Variants of a minibinder against phosphoenolpyruvate--glycerone phosphotransferase

The target was a bacterial phosphoenolpyruvate--glycerone phosphotransferase: MATNAPTRVKKLFNKVEDIVPESLAGLAAAHPDIVTIDAANNVVLRAGGPTPGKVGLISGGGSGHEPLHGGFVGFGMLDAAAAGNVFTSPVPDQMEAATRAVDGGAGVLHIVKNYTGDVLNFQMAAELVAGEIEVASVVTNDDVAVQDSLYTAGRRGVGVTVLVEKIAGAAAEAGKSLADVTATAVKVNGQGRSMGLALSSCIVPAAGTPTFELGDDEVEVGIGIHGEPGRRREKLASVDEMAEWLVSPIVSDLGLGRGDTVLAFVNGMGGTPLIELYVAFNSVARILGGQGIAIGRSLVGNYITSLEMAGFSVTLLKLDEELIRLWDAPVHTAALRWGA

The starting design was a 94-residue minibinder: SRKEVYFRHSLANTEGFVEYYEKYPGQTDEDKEVVKQIVEVLLEAFRSIKKKELVKLLEEMNKKLEKTDDPEEKAKIFLKYFKKILKKLREEAQ

The site comprised two helical stretches of the target, Pro92 to Glu96 and Thr116 to Leu128, and nearby loops. The binder's first helix lay across the target's hydrophobic Leu120, Met124 and Leu128 and reached its acidic Asp93 and Glu127. The second helix ran past target Thr116 and Gly117 toward Val91. Binding was never measured, and all structures and outcomes described here are computed predictions.

The first trial put isoleucine in place of Asn13, a first-helix residue resting on target Leu120. The mutation was expected to enhance affinity. Isoleucine met the same leucine, and its hydrocarbon side chain probably suited that surface better than a polar amide. This variant became the parent, the best design so far, on which further mutations were made and judged.

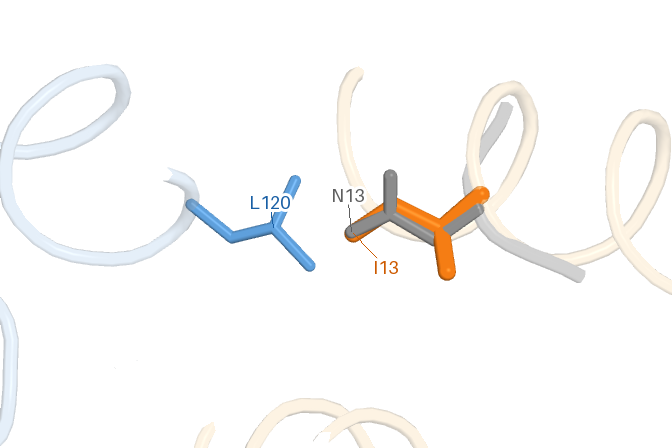
Isoleucine (orange) in place of binder Asn13 (gray), with target Leu120 (blue). Here and below, any dashes link polar atoms that lie close in one sampled model; the discussion ignores those that don't recur across predictions.

The second trial combined isoleucine in place of Tyr6 with leucine in place of His9, both on the first helix. Tyr6 had touched target Pro92 and Met124 and hydrogen-bonded to Asp93, while His9 had touched target Gln123 and Met124 and hydrogen-bonded to Glu127. Together they were expected to reduce affinity. Ile6 only grazed target Leu128, and Leu9 lay against target Met124 and Glu127. The lost hydrogen bonds were a likely cause, though neither mutation could be blamed alone.

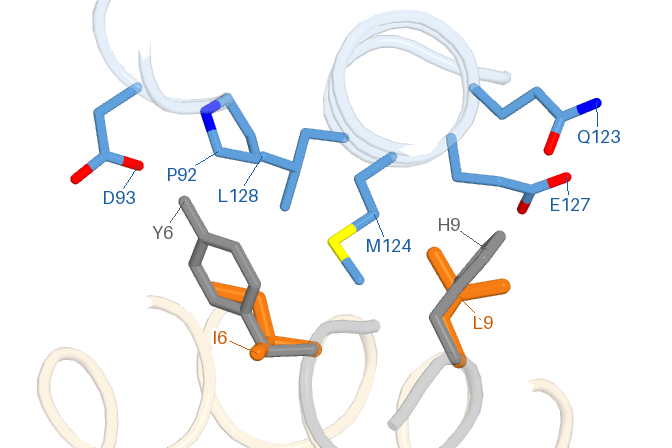
Isoleucine and leucine in place of binder Tyr6 and His9, with target Pro92, Asp93, Met124 and Glu127.

In the third trial, glutamine stood in place of Val34, a second-helix residue that just brushed target Thr116. Predicted affinity stayed about level, and the parent was kept. Glutamine made fuller contact with the threonine, which suggested that contact alone was worth little here.

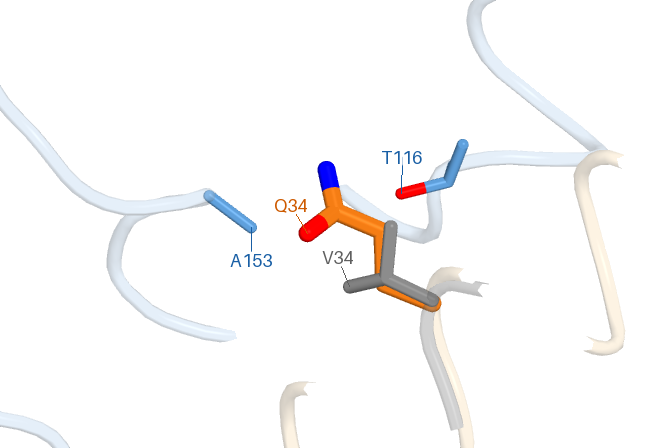
Glutamine in place of binder Val34, with target Thr116 and Ala153.

The fourth trial put arginine in place of His9, the partner of target Glu127, and glutamate in place of Gln37. From the second helix, Gln37 had hydrogen-bonded to the backbone of target Thr116 and Gly117. The pair was expected to reduce affinity. Glu37 kept those backbone bonds, while Arg9 bonded to target Gln123 and merely leaned on Met124 and Glu127. The longer arginine may have fitted poorly, but this trial could not separate the two mutations.

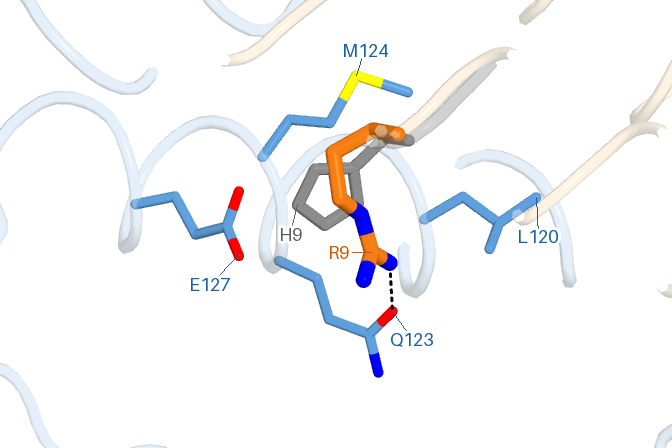
Arginine in place of binder His9, with target Leu120, Gln123, Met124 and Glu127.

The fifth trial set isoleucine in place of Gln37, which had rested on target Thr116 besides making its backbone bonds. This was expected to reduce affinity sharply. Isoleucine still touched the threonine, but both hydrogen bonds were gone, probably leaving polar backbone groups on the target without a partner.

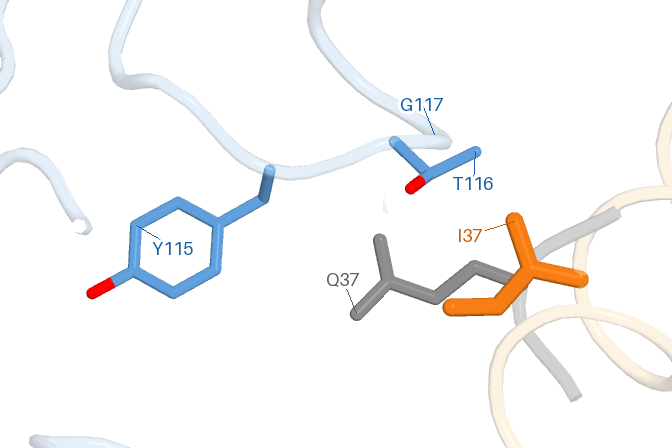
Isoleucine in place of binder Gln37, with target Tyr115, Thr116 and Gly117.

Arginine in place of Glu40, a second-helix residue that scarcely reached target Thr88, made up the sixth trial. Little change in affinity was expected, and the mutation was not kept. Arginine settled against that loop threonine, but neither the closer contact nor the reversed charge seemed to matter.

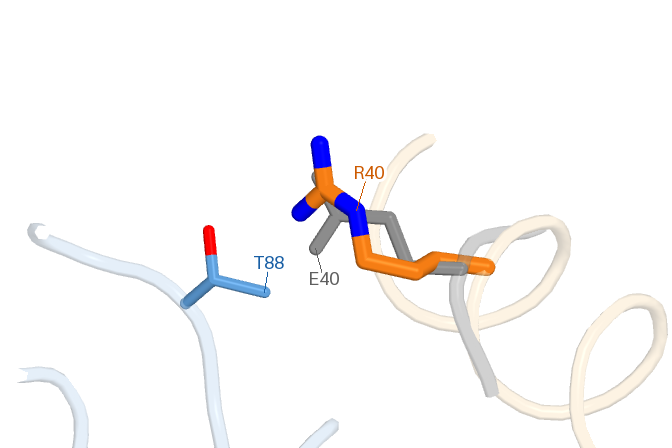
Arginine in place of binder Glu40, with target Thr88.

The seventh trial put serine in place of Val34, still in glancing contact with target Thr116. It was expected to enhance affinity, and this variant became the parent. Serine hydrogen-bonded to target Thr116 and Thr152. A small hydroxyl side chain apparently fitted between the threonines, making bonds that valine could not and the longer glutamine had not.

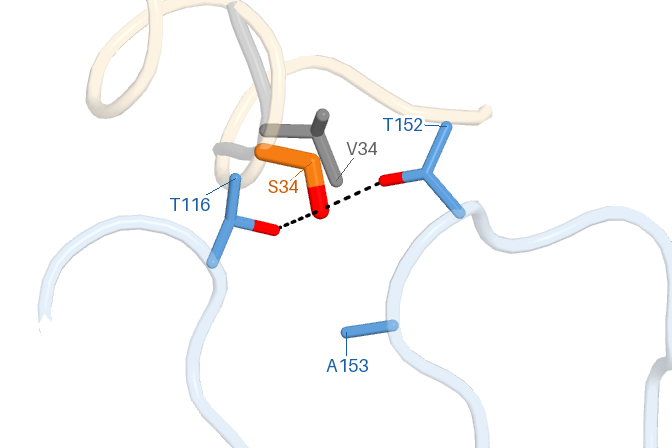
Serine in place of binder Val34, with target Thr116, Thr152 and Ala153.

The eighth trial introduced tyrosine in place of Glu44, which had lain against target Val91 from the second helix. Affinity was expected to remain much the same, so the parent stood. Tyrosine covered target Val91, Pro92 and Asp93 and hydrogen-bonded to the aspartate. The contacts did not explain why this brought no gain.

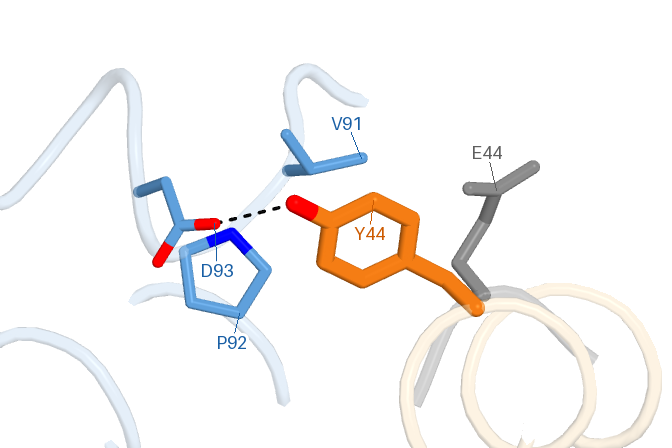
Tyrosine in place of binder Glu44, with target Val91, Pro92 and Asp93.

The ninth trial again put tyrosine in place of Glu44, beside target Val91, and added lysine in place of Ser48, which had skimmed target Asp93 one turn farther along. Predicted affinity hardly moved, and neither mutation was retained. Tyr44 hydrogen-bonded to target Asp93, Lys48 formed a salt bridge with it, and binder Asp29 gained contact with target Pro229. The salt bridge may only have repaid the cost of drawing its charges out of water.

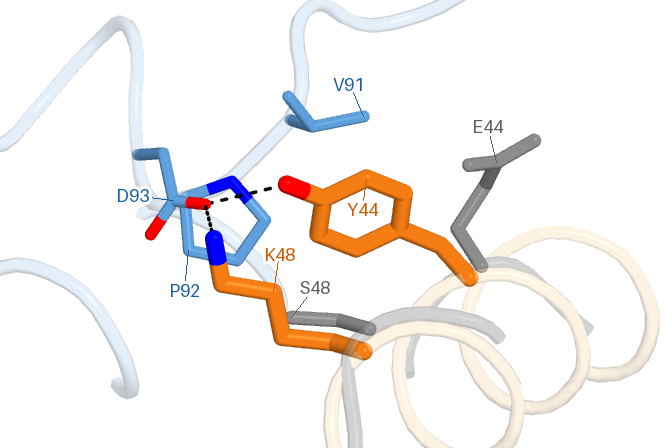
Tyrosine and lysine in place of binder Glu44 and Ser48, with target Val91, Pro92 and Asp93.

The tenth trial paired glutamate in place of Arg2 with methionine in place of Ile13. At the start of the first helix, Arg2 had formed salt bridges with target Asp93 and Glu96 and touched Leu128; Ile13 had rested on target Leu120. The combination was expected to reduce affinity greatly. The binder shifted, its Glu2 sat near target Asp93, its Met13 touched target Leu120 and Met124, and its His9 lost contact with target Gln123. Repulsion between the acids was a plausible cause, although methionine could have contributed.

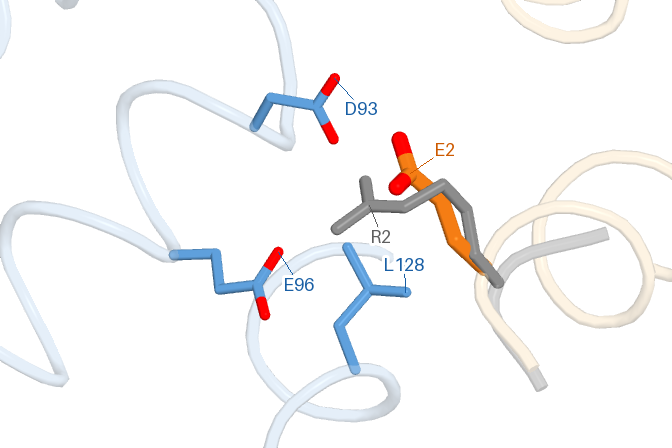
Glutamate in place of binder Arg2, with target Asp93, Glu96 and Leu128.

In the eleventh trial, serine went in place of Ile38, a second-helix residue pressed against target Thr116. The mutation was expected to reduce affinity. Serine made only faint contact with target Thr116 and Leu120, so the position probably needed isoleucine's hydrophobic bulk to fill the space.

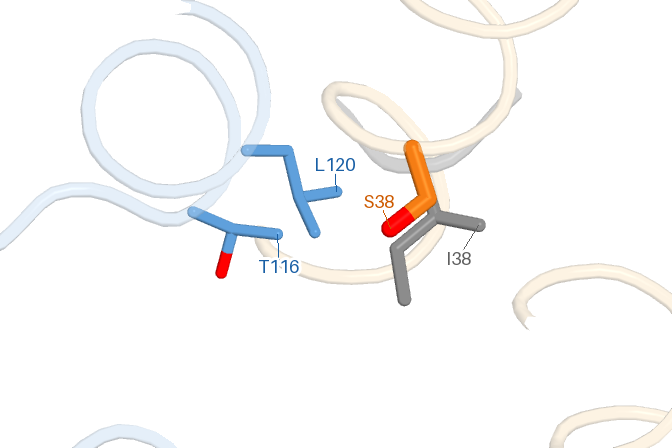
Serine in place of binder Ile38, with target Thr116 and Leu120.

The twelfth trial joined isoleucine in place of Thr28, a second-helix residue with no lasting target contact, to tyrosine in place of Glu44, the neighbor of target Val91. The pair was expected to enhance affinity, and both mutations passed into the new parent. Tyr44 lay on target Val91 and Pro92 and hydrogen-bonded to Asp93, while Ile28 found no consistent partner. Since tyrosine alone had been neutral, isoleucine apparently contributed, by itself or in combination, in a way the contacts did not reveal.

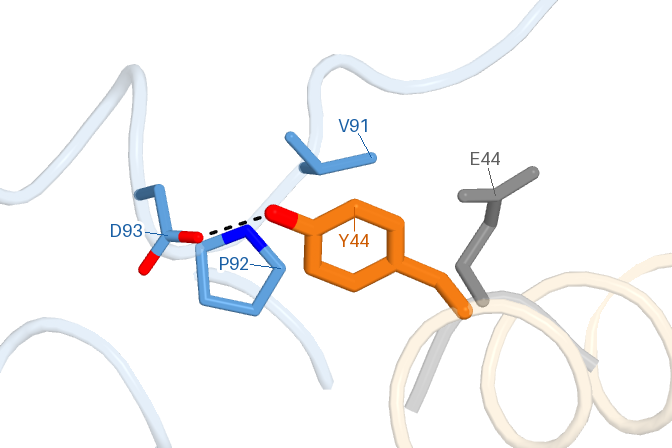
Tyrosine in place of binder Glu44, beside target Val91, Pro92 and Asp93.

The thirteenth trial put phenylalanine in place of His9, which had bonded to target Glu127, and isoleucine in place of Tyr20, a first-helix residue lying on target Tyr151. Expected affinity was essentially unchanged, and the parent stayed. Phe9 covered target Gln123, Met124 and Glu127 without a hydrogen bond, and binder positions 17, 20 and 21 all lost their hold on target Tyr151. Either those interactions counted for little or the two mutations offset each other.

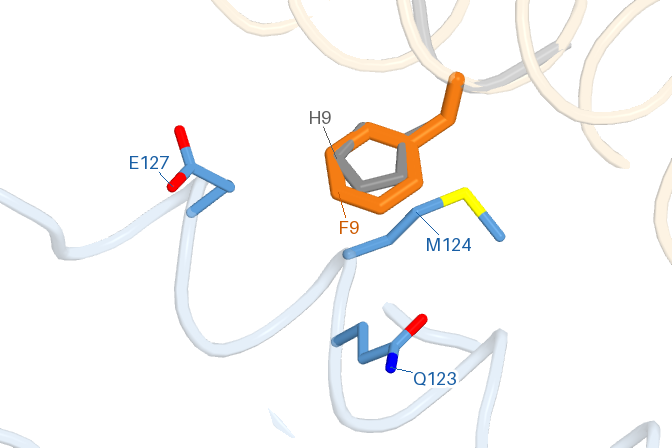
Phenylalanine in place of binder His9, with target Gln123, Met124 and Glu127.

The fourteenth trial tested only glutamate in place of Gln37, the residue bonded to the backbone of target Thr116 and Gly117. It was expected to leave affinity about the same and was not adopted. Glutamate, close to glutamine in shape, preserved both bonds, which likely explained why it was tolerated where isoleucine was not. This pointed toward Arg9 as the liability in the fourth trial, although the parent had since changed.

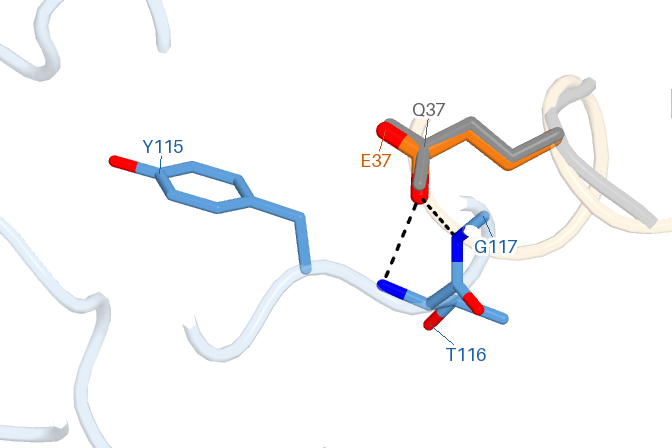
Glutamate in place of binder Gln37, with target Tyr115, Thr116 and Gly117.

The fifteenth trial had serine in place of His9, which had contacted target Gln123, Met124 and Glu127. No appreciable change in affinity was predicted, and histidine remained. Serine touched only target Met124, suggesting that histidine's ring and hydrogen bond were both dispensable.

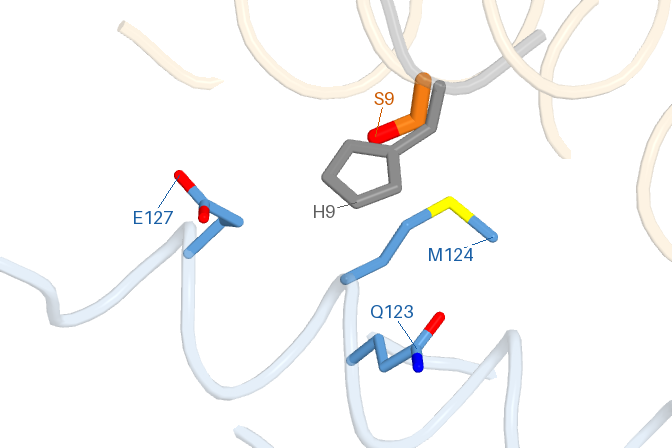
Serine in place of binder His9, with target Gln123, Met124 and Glu127.

The sixteenth trial put phenylalanine in place of Ser34, which in this parent hydrogen-bonded to target Thr116. The mutation was expected to reduce affinity by a wide margin. The ring contacted target Thr116, Tyr151 and Thr152, binder Val5 reached target Met124, and the backbone of binder Gly16 bonded to target Tyr151. Despite these additions, the serine's bond was lost, and the ring probably crowded a small polar space.

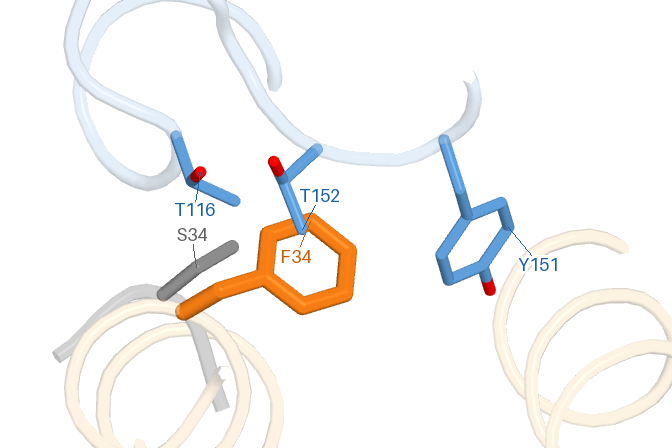
Phenylalanine in place of binder Ser34, with target Thr116, Tyr151 and Thr152.

The seventeenth trial set histidine in place of Arg2, the salt-bridge partner of target Asp93 and Glu96. Affinity was expected to hold roughly steady, and the parent was kept. Histidine hydrogen-bonded to target Glu96 and stayed against Leu128, so a full positive charge seemed unnecessary.

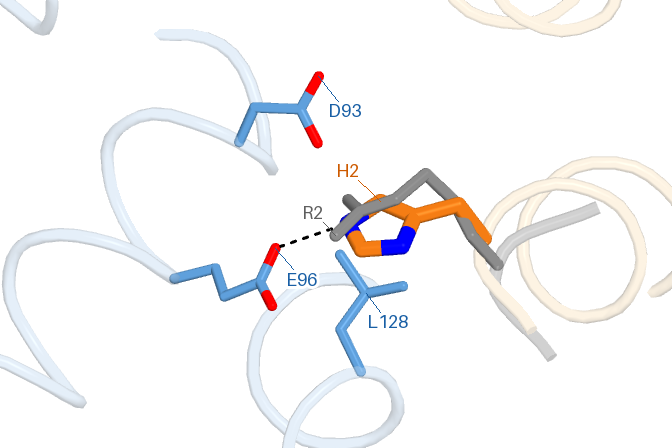
Histidine in place of binder Arg2, with target Asp93, Glu96 and Leu128.

The best design overall came from the twelfth trial: SRKEVYFRHSLAITEGFVEYYEKYPGQIDEDKESVKQIVEVLLYAFRSIKKKELVKLLEEMNKKLEKTDDPEEKAKIFLKYFKKILKKLREEAQ

It carried isoleucine in place of both Asn13 and Thr28, serine in place of Val34 and tyrosine in place of Glu44. Together these were expected to enhance affinity greatly over the start, and the interface was predicted with confidence.

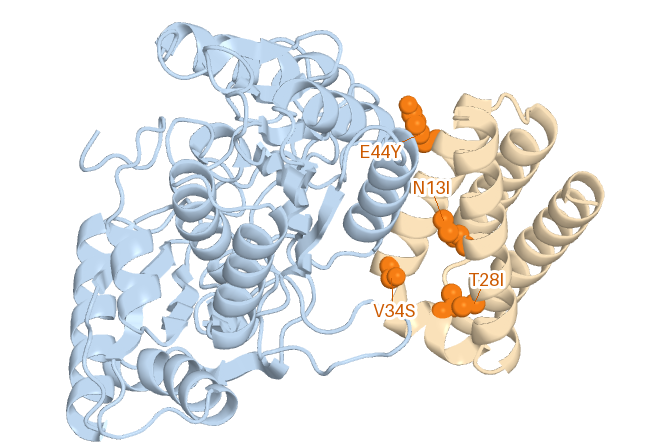
The final complex, with the target pale blue, the binder pale orange and the side chains that differ from the start as orange spheres.

The predictions favored a close fit around target Thr116: a small hydrogen-bonding residue at binder position 34, glutamine or glutamate at 37 to engage the target backbone, and hydrophobic bulk at 38. They also favored isoleucine at binder position 13, against target Leu120. Binder Tyr44 helped only alongside Ile28, which was never tried alone. Near target Asp93 and Glu96, the binder accepted arginine or histidine at position 2, and its Tyr6 seemed worth keeping, though it was changed only in a pair. Binder position 9 tolerated serine, and positive charges at 40 or 48 brought no evident gain.

The predictions disfavored a large ring at binder position 34, a nonpolar side chain at 37 and a small polar one at 38. On the weaker evidence of paired mutations, they also argued against an acid at position 2 and arginine at 9.